Student: This site sets greasy leucines and methionines beside small polar residues and a flank of arginines. How does a binder cover the hydrocarbon while accommodating the polar groups? The target is an anti-anti-sigma factor from Gammaproteobacteria, and the design is a 71-residue helical minibinder.

Target: MSVSHEYDKERDCLTLRLEDGFDFSIHRAFRDAYARQDFEPRSYVVDTGSTERIDSSALGMLMLLCERARAHQASIHLVNCSPALRNILRVAGFEKQITIN

Starting binder: SIESAIDRRFREFARKHGGRFTRRELIEFGKELLEEYGIDPSDFDDDELARYVRAFLRGAEILAAVEFLNQ

Computed backbone of the complex, before any changes:
């Protein structure tokens, strides 16, 4: 699947794993992984799998996840983030809300 | 970096509308994009689709600015 997800109940953490790029083609699966009506984890982890396949919809998807997380004061962490993606996110100001490991 | 096909669609849409979009325009464009990618538009209500398209257009603006600053 393009996006898999795992909820760690002990940490109250939802992990989204992007298995085939971070672009428009996965946005339904990305939304579906977290958009349940009553699901408000304390933290989100997005594992980008070091993908270099990024487009503007990836930025939009992250903005929408940020809005969701902000509404219930959850943290967001990105892992396995390529240098190119990190630079885009830093210049765009995402590091103010997203911790990039 | 090489601009993706979707980035071109977003930039062209923004150019044609002067950077200002009605809700109807956002929804129509969103449905068009979903169909191109084989995603059933009925999976999204209109308000949600408009929100997503606005976010994607903002993302395209940001990406273009980042590419300019990296010149």
């Amino acid at each position: 699947m393009s996006v898999s997800h795992e909820y760690d109940k002990e940490r109250d953490c939802l992990t989204l794993r992007l298995e085939d790029g971070f672009d428009f083609s996965i946005h339904r699966a990305f939304r579906d992984a977290y958009a349940r009506q009553d699901f408000e984890p304390r933290s989100y982890v997005v594992d980008t799998g070091s993908t270099e396949r990024i487009d503007s919809s990836a930025l939009g998807m992250l903005m929408l996840l940020c809005e969701r997380a902000r509404a219930h004061q959850a943290s967001i962490h990105l892992v396995n983030c390529s240098p190119a993606l990190r630079n885009i996110l830093r210049v765009a100001g995402f590091e103010k809300q997203i911790t990039i490991n | 970096s090489i601009e993706s096909a979707i980035d071109r669609r977003f930039r062209e849409f923004a150019r044609k509308h002067g950077g200002r979009f009605t809700r109807r325009e956002l929804i129509e464009f969103g449905k068009e994009l979903l169909e191109e990618y084989g995603i059933d538009p009925s999976d999204f209500d209109d308000d949600e689709l408009a929100r997503y398209v606005r976010a994607f257009l903002r993302g395209a603006e940001i990406l273009a600015a980042v590419e300019f600053l990296n010149q």

Tutor: We can approach that through mutations in the binder, each made on the best design so far and compared with it. All structures and outcomes here come from computer prediction, not from measurement.

Student: What does G59R do?

Tutor: It is predicted to destabilize the complex severely. Binder G59, in helix 3, lies in light contact with target S56, L59 and M63. With arginine there, no reliable binding pose emerges, which suggests too little room for a long, charged side chain.

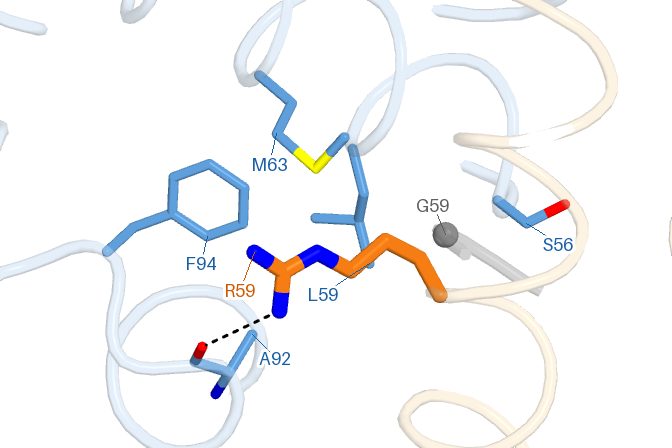
G59R beside target S56, L59, M63, A92 and F94, with the old side chain in gray, the new one in orange and target residues in blue. Throughout, dashed lines are the polar contacts of just the one model drawn; the discussion ignores those that don't recur across predictions.

Student: And L34V, in helix 2?

Tutor: That mutant is inferior by the score. The leucine rests against target H27, while the shorter valine only grazes it, and binder D43 loses its backbone hydrogen bond to target R31. Reach probably matters here.

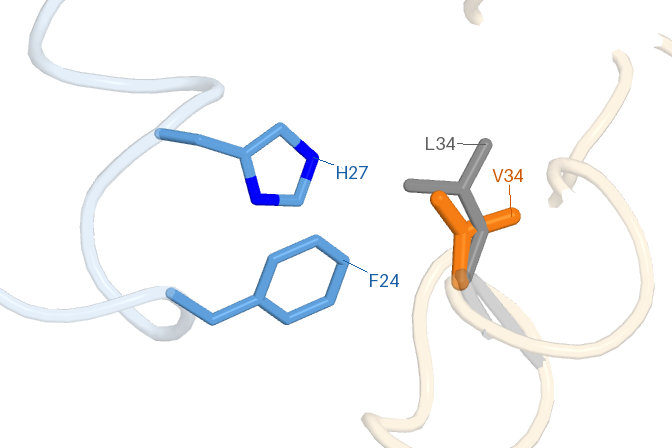
L34V with target F24 and H27.

Student: What about D7S, in helix 1?

Tutor: The prediction is a less stable complex. The aspartate hydrogen-bonds to target S56, including its backbone, and lies against target D55 despite their like charges. Serine keeps the hydrogen bonds but gives up the D55 contact. Perhaps aspartate's fit and stronger hydrogen bonding outweigh the repulsion.

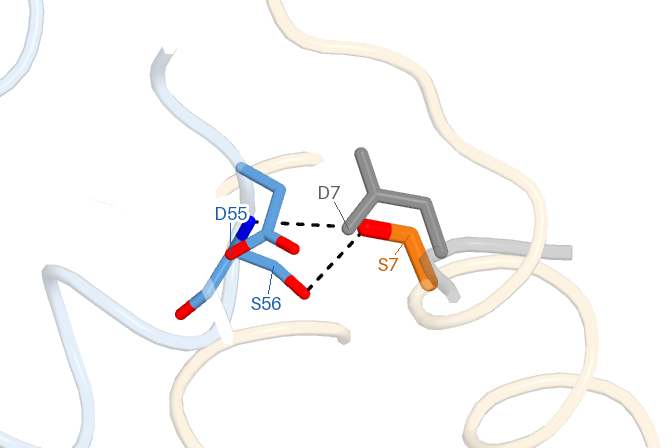
D7S with target D55 and S56.

Student: How does F44L fare?

Tutor: By the score, it is about even. In the loop before helix 3, the phenylalanine touches target H27, R28 and R31, whereas leucine reaches only R28. The ring's wider coverage appears dispensable.

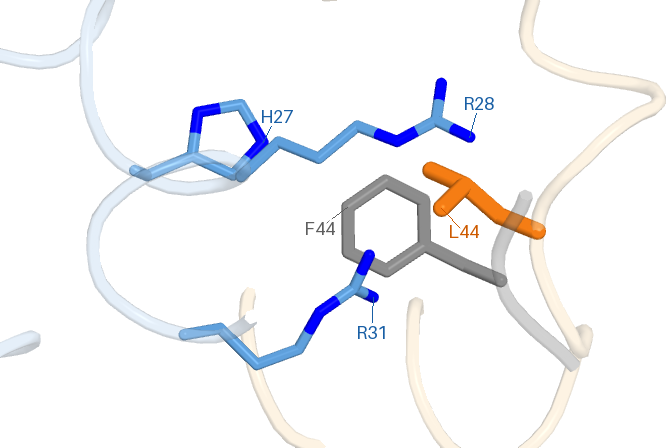
F44L with target H27, R28 and R31.

Student: What happens with L63I, in helix 3?

Tutor: It is predicted to destabilize the complex. The leucine meets target S56 and I88; isoleucine keeps S56 and trades I88 for D55 and L59. Those contacts alone don't explain the result, though branching near the backbone may suit this helical position poorly.

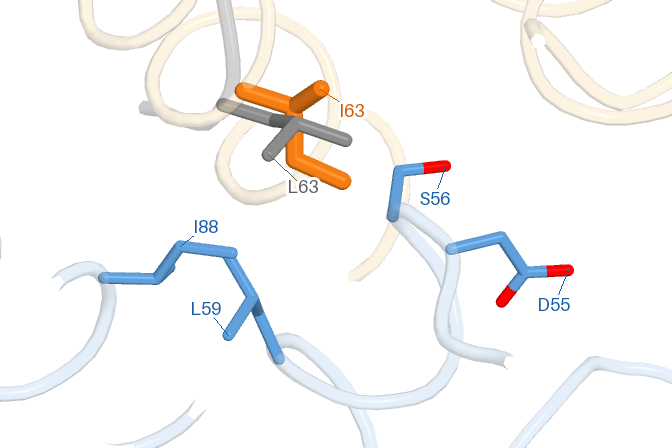
L63I with target D55, S56, L59 and I88.

Student: And Y37G, in helix 2?

Tutor: Predicted stability is essentially unchanged. The tyrosine covers target F24 and S25, while glycine makes no lasting contact, and binder L33 also loses touch with F24. The contacts don't reveal why this costs so little.

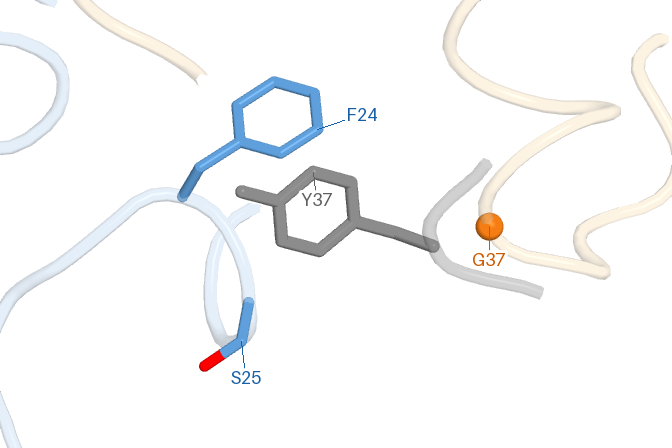
Y37G with target F24 and S25.

Student: What does Y52S do, in helix 3?

Tutor: It is predicted to stabilize the complex greatly, and this mutant becomes the best design so far. The tyrosine presses against target R31 and L64, whereas serine only brushes H27 and L64. Binder D7 also no longer has its charge close to target D55. I infer that the bulky ring hinders the binder's seating: touching more of the target need not mean fitting it better.

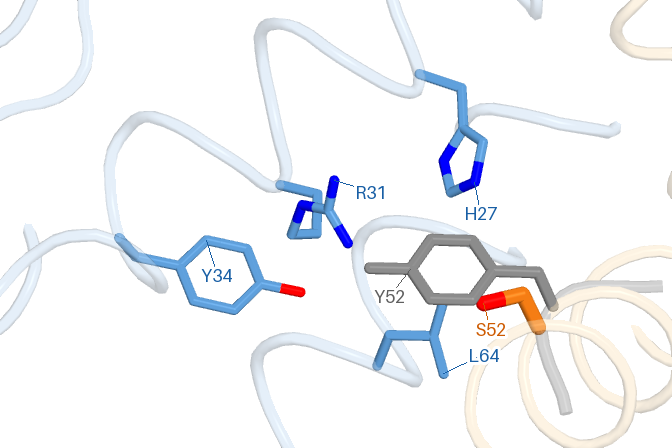
Y52S with target H27, R31, Y34 and L64.

Student: With S52 carried forward, what about A55L?

Tutor: The score finds little difference. This helix 3 alanine contacts target G60 and L64, and leucine shifts to M63 and L64. It seems to exchange one adequate nonpolar fit for another.

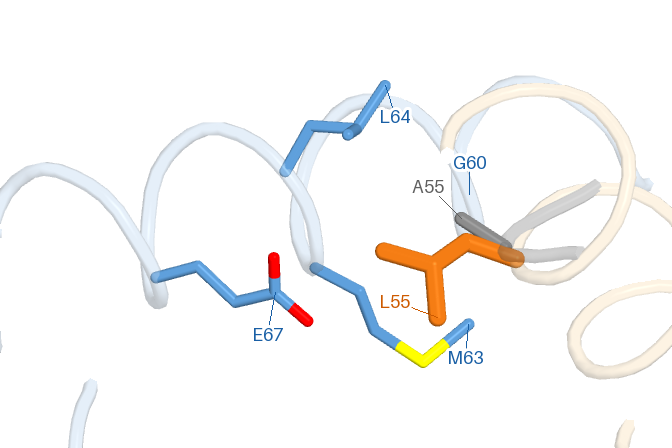
A55L with target G60, M63, L64 and E67.

Student: How about L34K?

Tutor: It is far inferior by the score. In this design the leucine lies against target F24. Lysine holds no consistent contact, and binder Y37 loses target S25. Together with the valine result, this suggests that the position needs both reach and an uncharged, greasy tip.

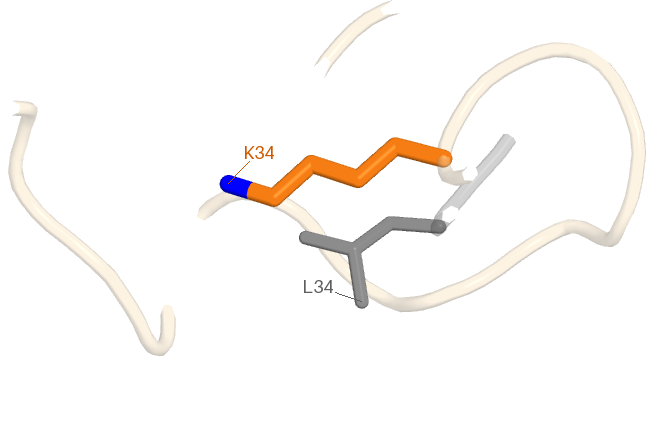
L34K, with the old binder laid onto the new pose and no target residue close enough to be drawn.

Student: And F44S?

Tutor: It leaves predicted stability about where it was. Serine replaces the ring's contacts with target H27, R28 and R31 by a hydrogen bond to R28. Binder D43 also loses its salt bridge to R28 and its backbone hydrogen bond to R31, so this loop appears forgiving.

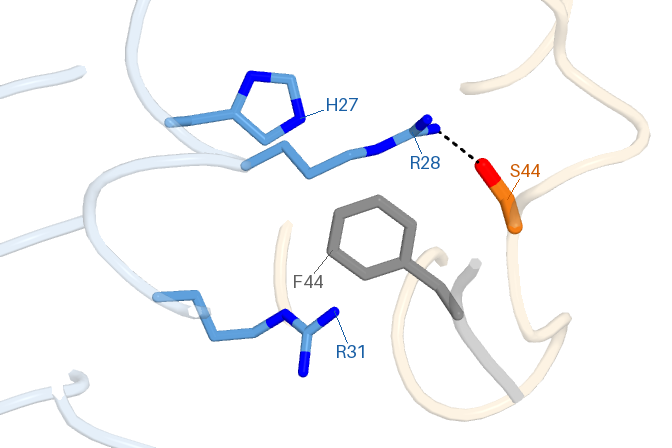
F44S with target H27, R28 and R31.

Student: What comes of G59A?

Tutor: This mutant is superior by the score and takes over as the best design so far. Glycine only skims target S56, L59, G60 and M63, while alanine's methyl settles against S56 and L59. Binder F10 gains contact with target S56 and S57, although some contacts elsewhere lapse, including binder L63 with target I88. The methyl plausibly fills a gap too small for arginine, and alanine also favors a helix more than glycine does.

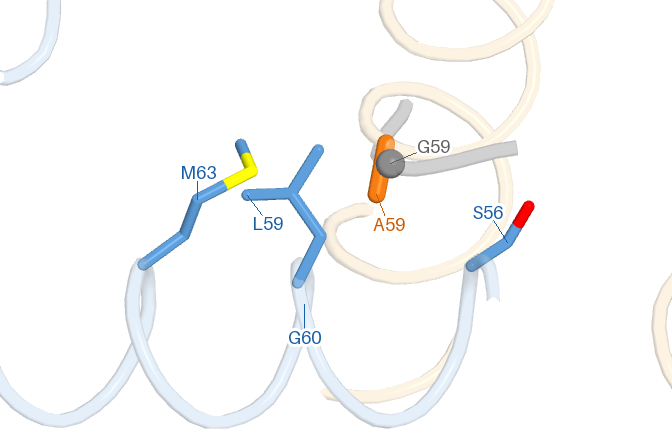
G59A with target S56, L59, G60 and M63.

Student: With S52 and A59 both in place, what does Y37V do?

Tutor: It is predicted to destabilize the complex. Valine touches target F24 and S25 just as tyrosine does, but binder F10 loses target S57. Since glycine was tolerated in the starting design, the missing ring is an unconvincing explanation. Valine's branched shape may be awkward here, or the changed background may matter.

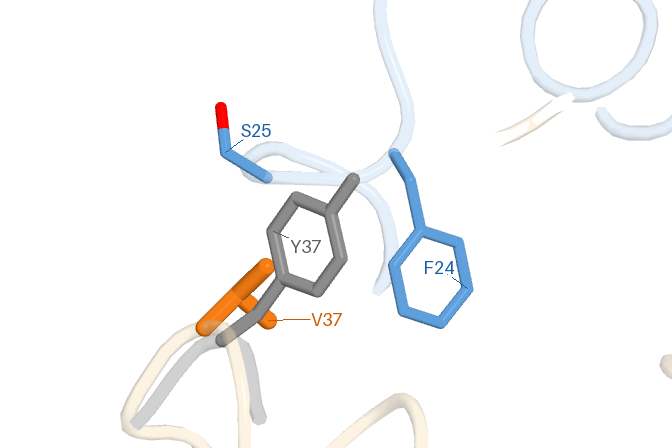
Y37V with target F24 and S25.

Student: What about S4P, near the binder's N-terminus?

Tutor: The mutant is neither superior nor inferior by the score. Serine scarcely reaches target D55, and proline sits more firmly against it. Binder D7's charge also comes close to D55 again, so small effects may cancel.

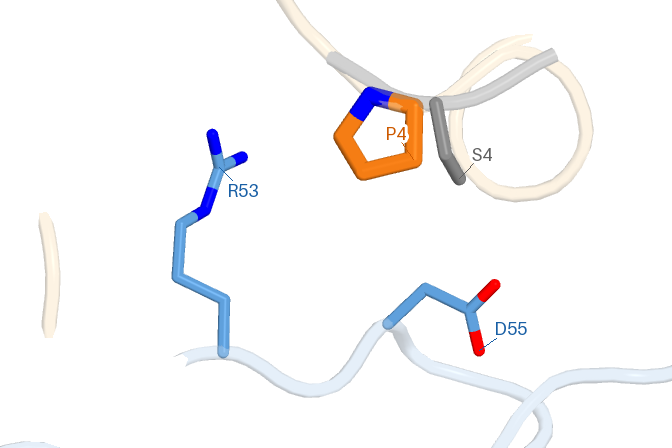
S4P with target R53 and D55.

Student: And A65Y, in helix 3?

Tutor: No real change in stability is predicted. Alanine has no persistent target contact, while tyrosine reaches target V91. That extra contact probably lies too far toward the rim to add much.

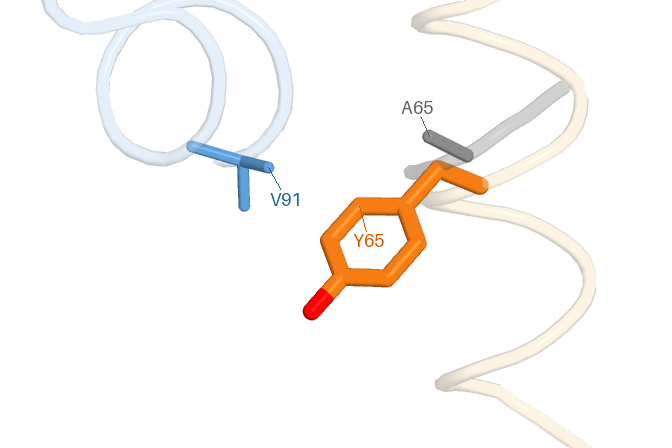
A65Y with target V91.

Student: How does L63M compare?

Tutor: It comes out about level by the score. Here the leucine meets target D55, S56 and L59, and methionine adds I54 and I88. Its flexible chain seems to fit where isoleucine's did not, but the longer reach brings no clear benefit.

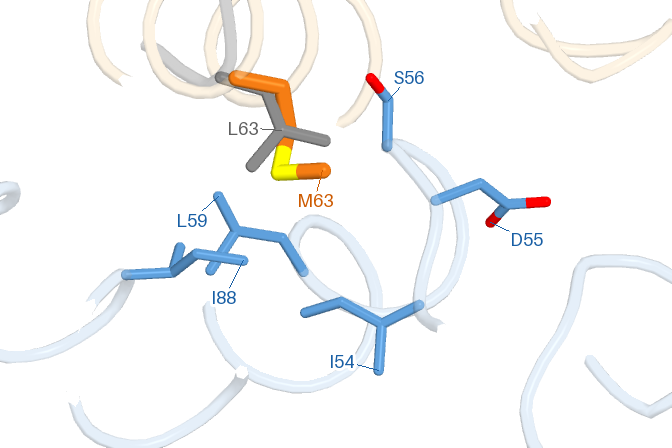
L63M with target I54, D55, S56, L59 and I88.

Student: What does D43N do in the loop?

Tutor: The complex is predicted to be about as stable as before. Aspartate's salt bridge to target R28 becomes a hydrogen bond with asparagine, and the backbone hydrogen bond to target R31 remains. A neutral polar partner apparently serves that arginine just as well.

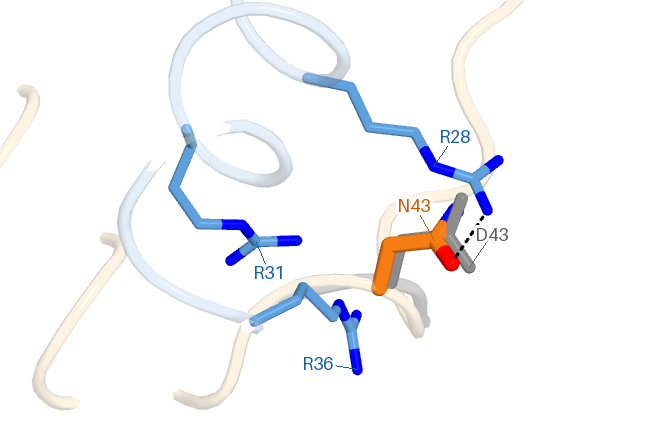
D43N with target R28, R31 and R36.

Student: And A59V?

Tutor: It is predicted to destabilize the complex sharply. Alanine touches target S56 and L59, but valine retains only L59. Binder F10 loses target S56 and S57, and binder D7 loses target D55. Valine's extra methyl groups probably wedge the surfaces apart, consistent with a space that admits alanine and little more.

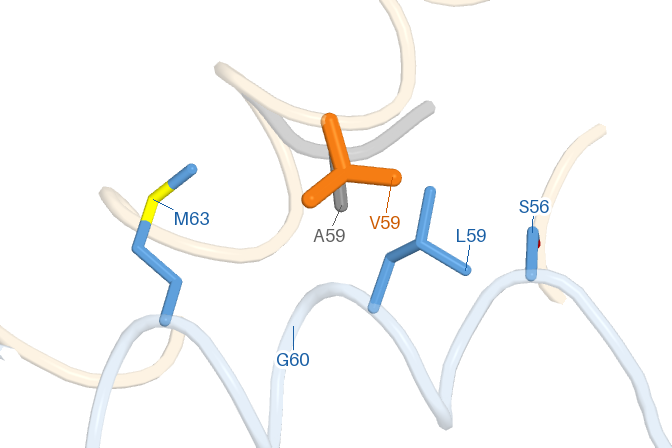
A59V with target S56, L59, G60 and M63.

Student: Which design is best overall?

Tutor: The one carrying Y52S+G59A. It is far superior to the start by the score, and its interface is predicted with confidence, though whether it really binds is unknown.

Final binder: SIESAIDRRFREFARKHGGRFTRRELIEFGKELLEEYGIDPSDFDDDELARSVRAFLRAAEILAAVEFLNQ

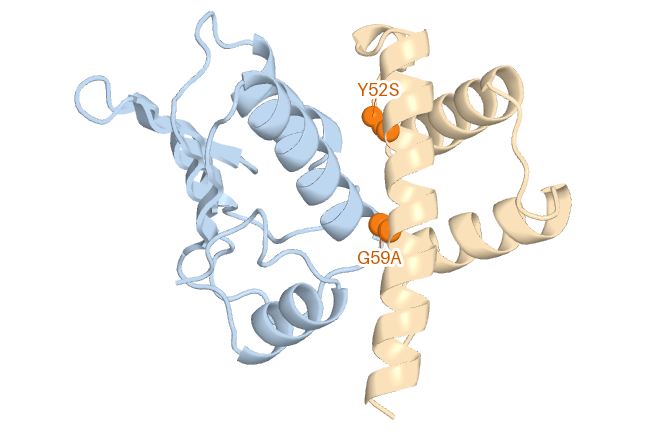
The final complex, with the target in pale blue, the binder in pale orange and the side chains changed by Y52S+G59A as orange spheres.

Student: So what does this target want from a binder?

Tutor: The predictions favor a close fit of helix 3 along the target helix bearing S56, L59 and L64. Binder position 59 does best with alanine, and position 52 does much better with small serine than with tyrosine. Position 63 accepts leucine or methionine. Binder F56, I62 and V66 spread the nonpolar contact from target F24 across to I88, V91 and A92, although no mutant tests them.

On either side of that helix, the predictions favor leucine at binder position 34, against target F24, and aspartate at position 7, hydrogen-bonded to target S56. The binder loop facing target R28 and R31 is more permissive, needing neither a charge at 43 nor a ring at 44, and added bulk at 55 or 65 brings no predicted gain.

They argue against anything larger than alanine at binder position 59, a shorter or charged side chain at 34, serine at 7, valine at 37 and isoleucine at 63. Above all, they favor side chains sized to the space the target leaves.